# Mutations in a minibinder against a Nocardia DUF4873 protein

The target was a DUF4873 domain-containing protein from Nocardia, possibly a single domain of it.

Target sequence: MRPNRHSPGGVAVVAARPSAPIVAATLRRNGFRDLTVLGSTRLAGDRPPPAVHTMDFDGAHDLWRLRSDDGTTTASVVILADADLDPRRIAGVGADLHTLLADGRVAHLGTAMHEMPNLFWTHSPAGANWPHYPVHARAEYAARCIAAMHRAGCTRIQVRRAVQHESARRWAADPRPGRRLPRPDRDHFDTTVAAERAPAYEYAGPAVLDAPGAELAVTVALNGHPDPIDGRYHWYGRLTSAEAGRLPDPGRGAVSLRVPGGEPAPGRLQERDPWGNLRIAGIGRPPFPLADNGIH

Its site combined charged and aromatic strand residues with neighbouring loops, and was approached by a 73-residue helical minibinder.

Starting binder sequence: MYKKPTKKAKRVMKRVVREALRRGDITESEERKLISLIDKGDGRGFFYFYERSDFKRRTKRYLDYLYSRYFLR

The predicted pose of the binder on its target:
Amino acid sequence: MRPNRHSPGGVAVVAARPSAPIVAATLRRNGFRDLTVLGSTRLAGDRPPPAVHTMDFDGAHDLWRLRSDDGTTTASVVILADADLDPRRIAGVGADLHTLLADGRVAHLGTAMHEMPNLFWTHSPAGANWPHYPVHARAEYAARCIAAMHRAGCTRIQVRRAVQHESARRWAADPRPGRRLPRPDRDHFDTTVAAERAPAYEYAGPAVLDAPGAELAVTVALNGHPDPIDGRYHWYGRLTSAEAGRLPDPGRGAVSLRVPGGEPAPGRLQERDPWGNLRIAGIGRPPFPLADNGIH
Amino acid sequence: MYKKPTKKAKRVMKRVVREALRRGDITESEERKLISLIDKGDGRGFFYFYERSDFKRRTKRYLDYLYSRYFLR
């Protein structure tokens, strides 16, 4: 047996034996041909699926890591059917499933949860009072969500917290059995790529730091915001230099910072952050150009 | 070294965090952790938390501002 560890765009189905063929067939009808099927129980036969006991979401790569006795498999999306997994061993972004269930969380349409990106249910967890749509309907809904994520060129899909909350409220108020799920609404989900989660900067690039007794070429990453307390524009960021030993100590006099094409802006050096970056801050006009219409 | 945010500064920082939750940019668990770090005045913990998290760019940008403005000396 070879786990499909090198297929980062793949879909995994984690299911008990009777459910796996139904879910897999539905996904294949909806265009998903490269499926990995995993179980929660080792079954007799020539090639039983591995028994998954632990699932952890890798937020840096937007992948689920699925651990079994046979090793670890990765998948970009997991369809979780009637597999008998311990909710404490299903860890999404920031919380495990046990914590979410203990908080009374109800999956959006019985299919998806905020804090559990790239994870869809075709069966409700044991003891959960979730909307109970047919297995094939939930599998089809999941397939459409995955397809929408792929068409958007994204690596992560997650139901929005407010959408899940409203879905739960409606279910509590009118718990009627559903026959069909609607088509997924794009506005109900957040879709992203991992790169979009890095900080954005107003300016990143070369600069000149003018300090007492020195003029240094530096590399900076700068932002700015109006401050709600003093009503003034504050700019701030990180700087590095190949000549970091020549940088003045924080608090030793005024400095100014200039970027290409800009005017010098007065500032001060701050303490290093825990990654060791020297920080700089200033008040008033920043060294980088401001957007029209609003920045003083 | 870190400064202790004033009561007014803490109120401002918490408003930013609560708005991020309302937009769906952070989870309830992440909100609770950020609020706790703000209440403790824990600038180092606040920095590590948002730097290691997979927040959207605008959320990281706002949290980095709070760090620079209200925690970092």

All structures and binding outcomes here were computed, not measured. Mutations were always in the binder, and each mutant was built on the running best, initially the starting design.

## 1. F47→M and D54→Q

Once F47→M and D54→Q were made, the predicted interaction was undermined. In helix 3, F47 had rested against target D273, P274 and W275, whereas loop residue D54 had no stable partner. The mutant could not be placed reliably, leaving the cause unresolved.

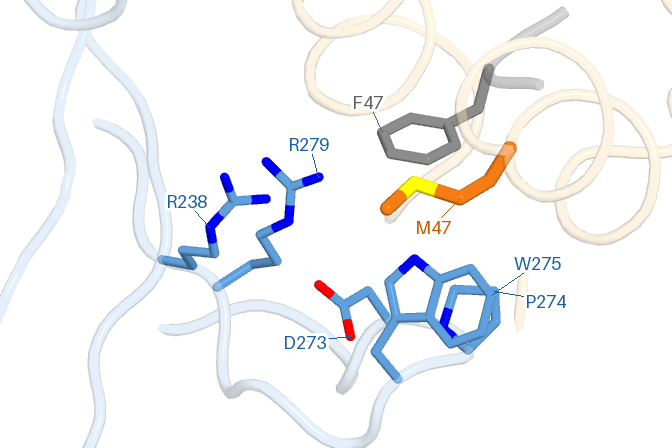
Binder F47→M (old side chain gray, new orange) with target D273, P274 and W275 (blue). In every panel, a dashed line is a polar contact in that particular model; the text follows the consensus of the predictions, so the two can differ.

## 2. R23→Y and D54→L

The R23→Y/D54→L variant was predicted to be a much weaker binder than the running best. Neither R23, in helix 1, nor D54 had engaged the target consistently, so contacts did not explain the loss. Again, no reliable pose emerged.

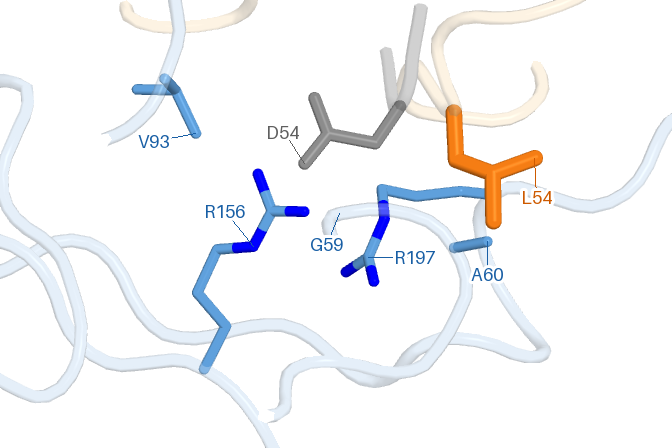
Binder D54→L with target V93, R156 and R197.

## 3. R61→E and S68→E

With R61→E and S68→E in helix 4, the modelled association seemed to deteriorate. R61 had formed a salt bridge with target E202 and hydrogen bonds with N223 and Y236; E61 only grazed A200. E68 gained a salt bridge to target R279, which probably could not offset reversing the charge that had faced E202.

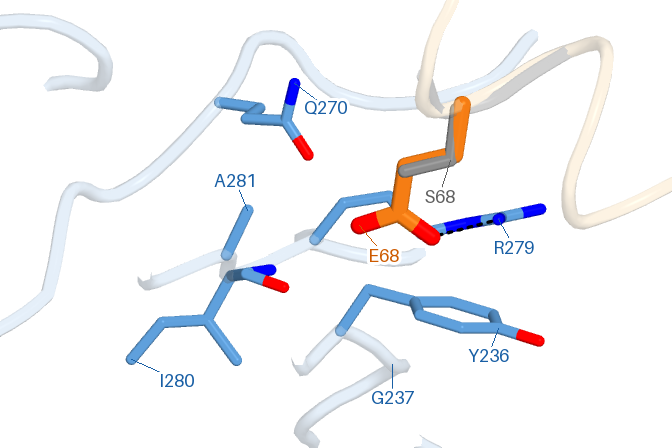
Binder S68→E with target Y236, Q270 and R279, the old binder superposed on the new pose.

## 4. V12→Y and K56→P

V12→Y with K56→P was predicted to be beneficial for binding, and this mutant became the running best. In helix 1, Y12 met target P228 and I229 as valine had, offering a broader nonpolar face. P56 gave up marginal contacts and may have stiffened its loop.

The pose shifted: binder D25 and E30 formed salt bridges with target R160 and R161, respectively, and binder T27 reached target H165. Neither mutation could be credited alone.

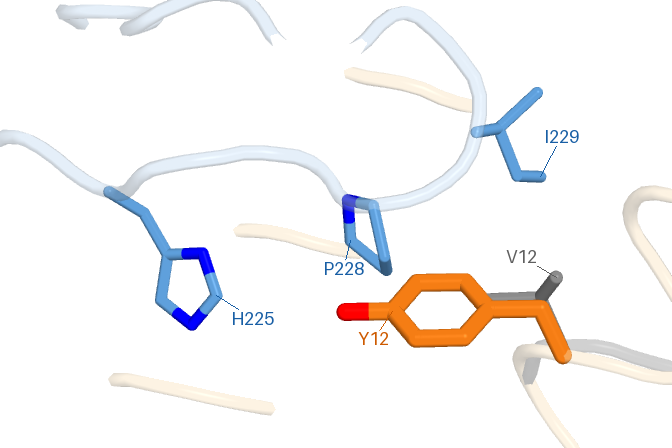
Binder V12→Y with target H225, P228 and I229, the old binder superposed on the new pose.

## 5. Y48→W and R69→H

Versus the running best, Y48→W with R69→H was predicted to bind worse. In helix 3, W48 added target W275 to the existing P274 contact. In helix 4, H69 stayed against target H234 but lost the arginine's salt bridges to D227 and D230. A shorter, mostly neutral histidine plausibly suited these acids poorly.

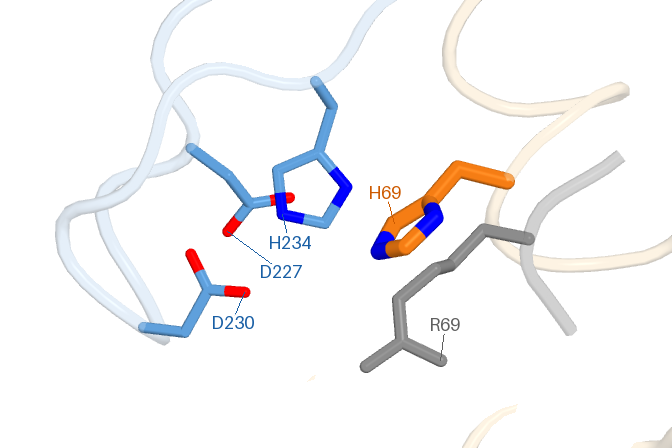
Binder R69→H with target D227, D230 and H234.

## 6. E19→D and R52→E

Once E19→D and R52→E were made, predicted binding was essentially preserved, and the running best was retained. Position 19, in helix 1, had no lasting contact in either form. In helix 3, R52 had lacked a steady partner and E52 merely brushed target W275, consistent with peripheral roles.

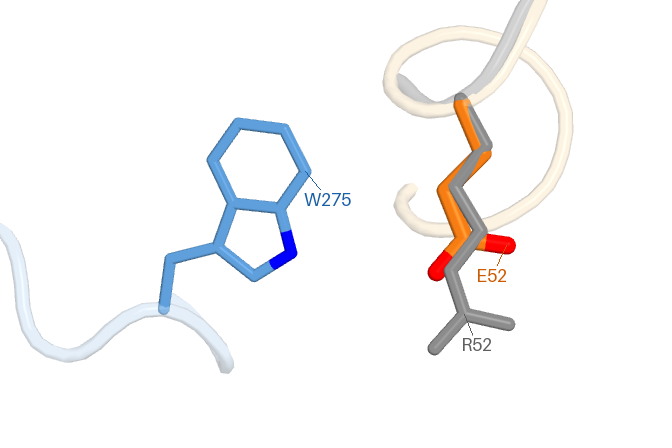
Binder R52→E with target W275, the old binder superposed on the new pose.

## 7. M1→Y and R61→L

The M1→Y/R61→L variant was a far weaker binder in the prediction. Both N-terminal residues only skimmed target E271. Leucine could not reproduce the salt bridge and hydrogen bonds of R61 with target E202, N223 and Y236, and binder R57 also lost its hydrogen bond to the target A198 backbone. Together with mutant 3, this suggested a need for a long, positive hydrogen-bond donor at position 61.

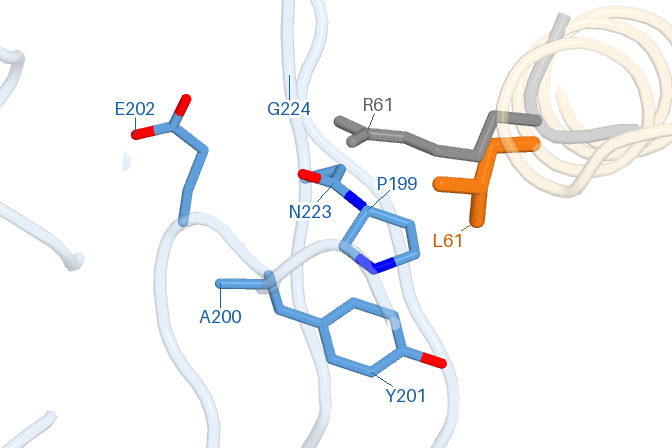
Binder R61→L with target Y201, E202 and N223.

## 8. Y2→F and Y67→D

With Y2→F and Y67→D, the modelled association seemed to deteriorate sharply. Position 2 remained marginal. In helix 4, Y67 had lain against target D273 and R279, whereas D67 offered only a salt bridge to R279. Binder L72 and R73 also lost contacts with target E271, suggesting that the ring had helped seat the C-terminal end.

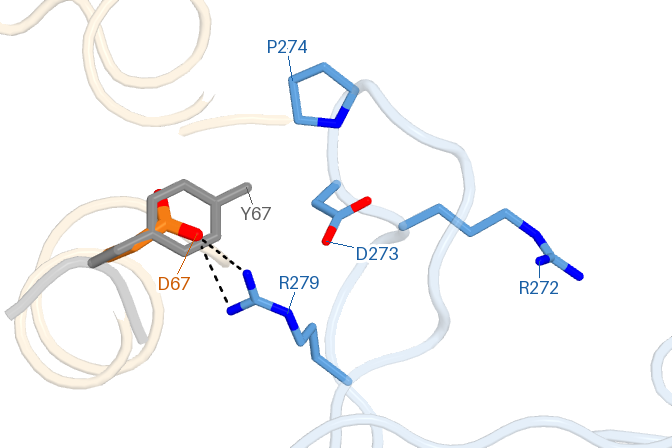
Binder Y67→D with target D273 and R279.

## 9. E28→R and F47→Y

E28→R with F47→Y was likely detrimental to predicted binding. In helix 2, E28 had paired with target R169, despite lying near E166; R28 found no stable partner. Y47 kept the phenylalanine's packing and added a hydrogen bond to target D273. However, binder D25, T27 and E30 lost their contacts, perhaps because the charge reversal disfavored this arginine-rich patch.

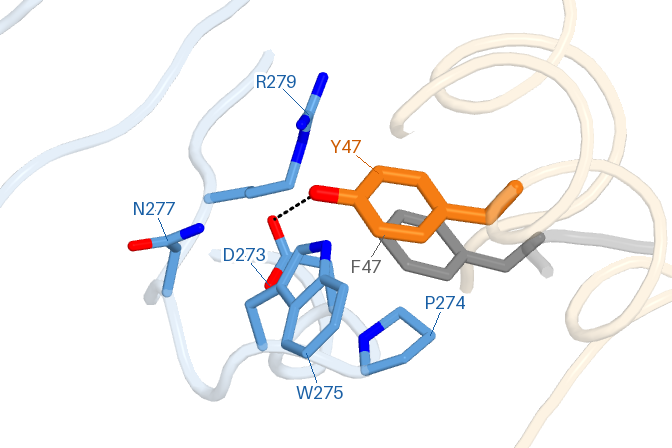
Binder F47→Y with target D273, P274 and W275.

## 10. Y48→L and Y62→H

Versus the running best, Y48→L with Y62→H was predicted to bind better, and both mutations were carried forward. L48 contacted target W275 as well as P274, a nonpolar surface suited to leucine. In helix 4, H62 preserved the tyrosine's hydrogen bond and packing with target H225. W48 had also reached W275 in mutant 5, so that contact did not guarantee a gain, and neither mutation's contribution was isolated.

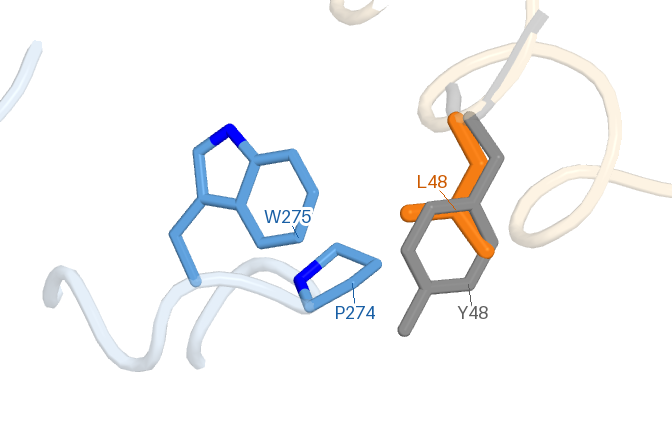
Binder Y48→L with target P274 and W275.

## 11. Y12→W and R73→L

Once Y12→W and R73→L were made, the predicted interaction was undermined. W12 retained target P228 but exchanged I229 for H225, perhaps because the larger ring fitted differently. C-terminal L73 kept the backbone hydrogen bond to target E271 but lost the arginine's packing there. Either change could have been responsible.

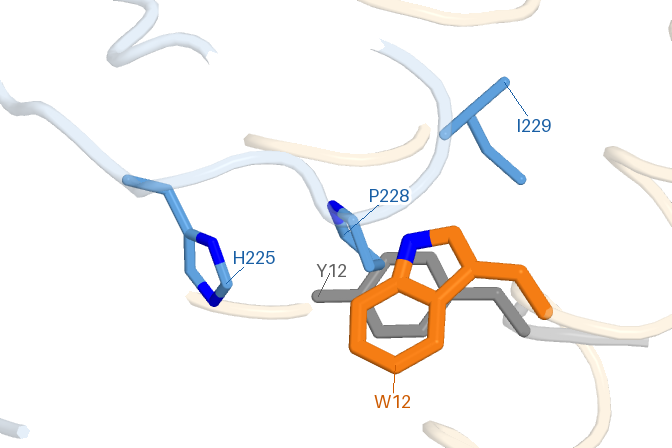
Binder Y12→W with target H225, P228 and I229.

## 12. E30→Q and E51→V

The E30→Q/E51→V variant was computed to be a weaker binder. Neutral Q30, in helix 2, lost the salt bridge to target R161, and binder D25 also parted from target R160. In helix 3, V51 still touched target W275 but could not hydrogen-bond to it as glutamate had. Both polar losses plausibly mattered.

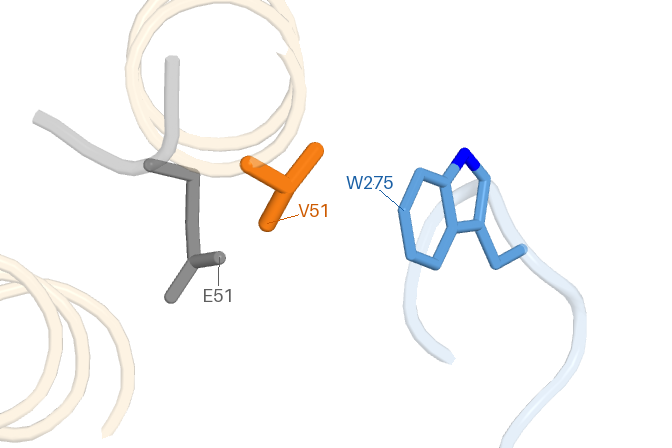
Binder E51→V with target W275.

## 13. D25→V and L48→F

With D25→V and L48→F, the modelled association seemed to deteriorate. F48 met the same target residues as leucine. Loop residue V25 traded the salt bridge to target R160 for glancing contacts, and binder E30 lost target R161. New contacts from binder L21 and R22 to target R170 apparently did not compensate.

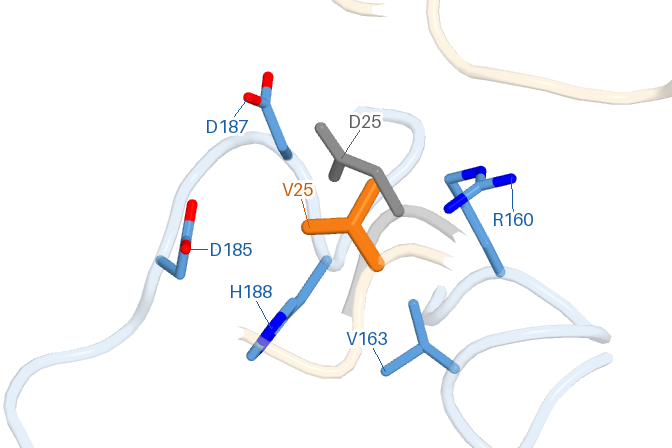
Binder D25→V with target R160, V163, D185, D187 and H188.

## 14. K8→I and F47→V

K8→I with F47→V was likely neutral for predicted binding, and neither was kept. In helix 1, I8 lay against target I229 as lysine had. V47 lost target D273 but retained P274 and W275, suggesting that a ring was dispensable here.

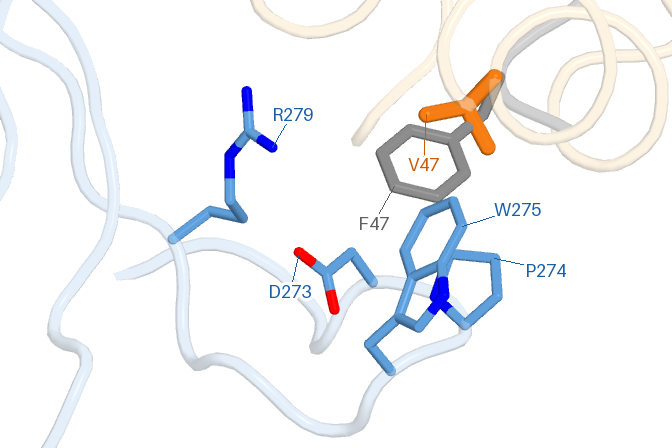
Binder F47→V with target D273, P274 and W275.

## What the predictions favored

The overall best was mutant 10, carrying V12→Y, Y48→L, K56→P and Y62→H. It had a confidently modelled interface and was predicted to bind far better than the start.

Final binder sequence: MYKKPTKKAKRYMKRVVREALRRGDITESEERKLISLIDKGDGRGFFLFYERSDFPRRTKRHLDYLYSRYFLR

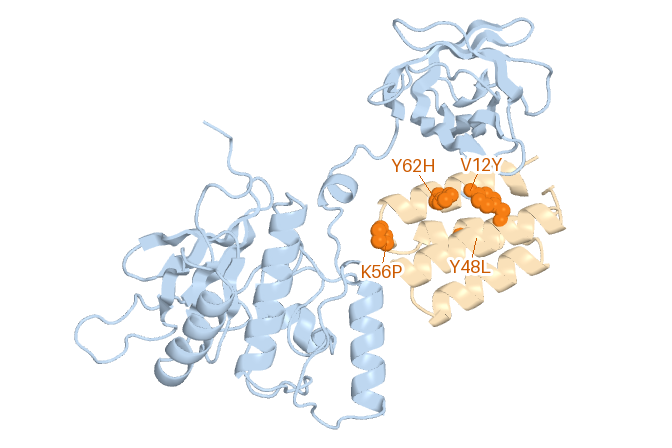
The final complex, with the target pale blue, the binder pale orange and side chains differing from the start as orange spheres.

Because mutations came in pairs, preferences at single positions remained inferences. The predictions favored an interface centred on binder helix 4, with R61 facing target E202, R69 facing D227 and D230, and aromatic Y67 against D273 and R279. Binder H62 and the unmutated Y65 covered target H225.

On the flanks, they favored binder Y12 against target P228 and I229, nonpolar side chains at binder 47 and 48 against P274 and W275, and a hydrogen-bond acceptor at binder 51 for W275. Acidic binder D25 and E30 suited target R160 and R161.

Changes best avoided were removing these complementary charges, reversing binder E28, replacing binder D54, or exchanging the Y67 ring for an acid. Bulkier residues at binder 12 and 48 also accompanied weaker predicted binding, and a new salt bridge or hydrogen bond did not by itself signal a better design.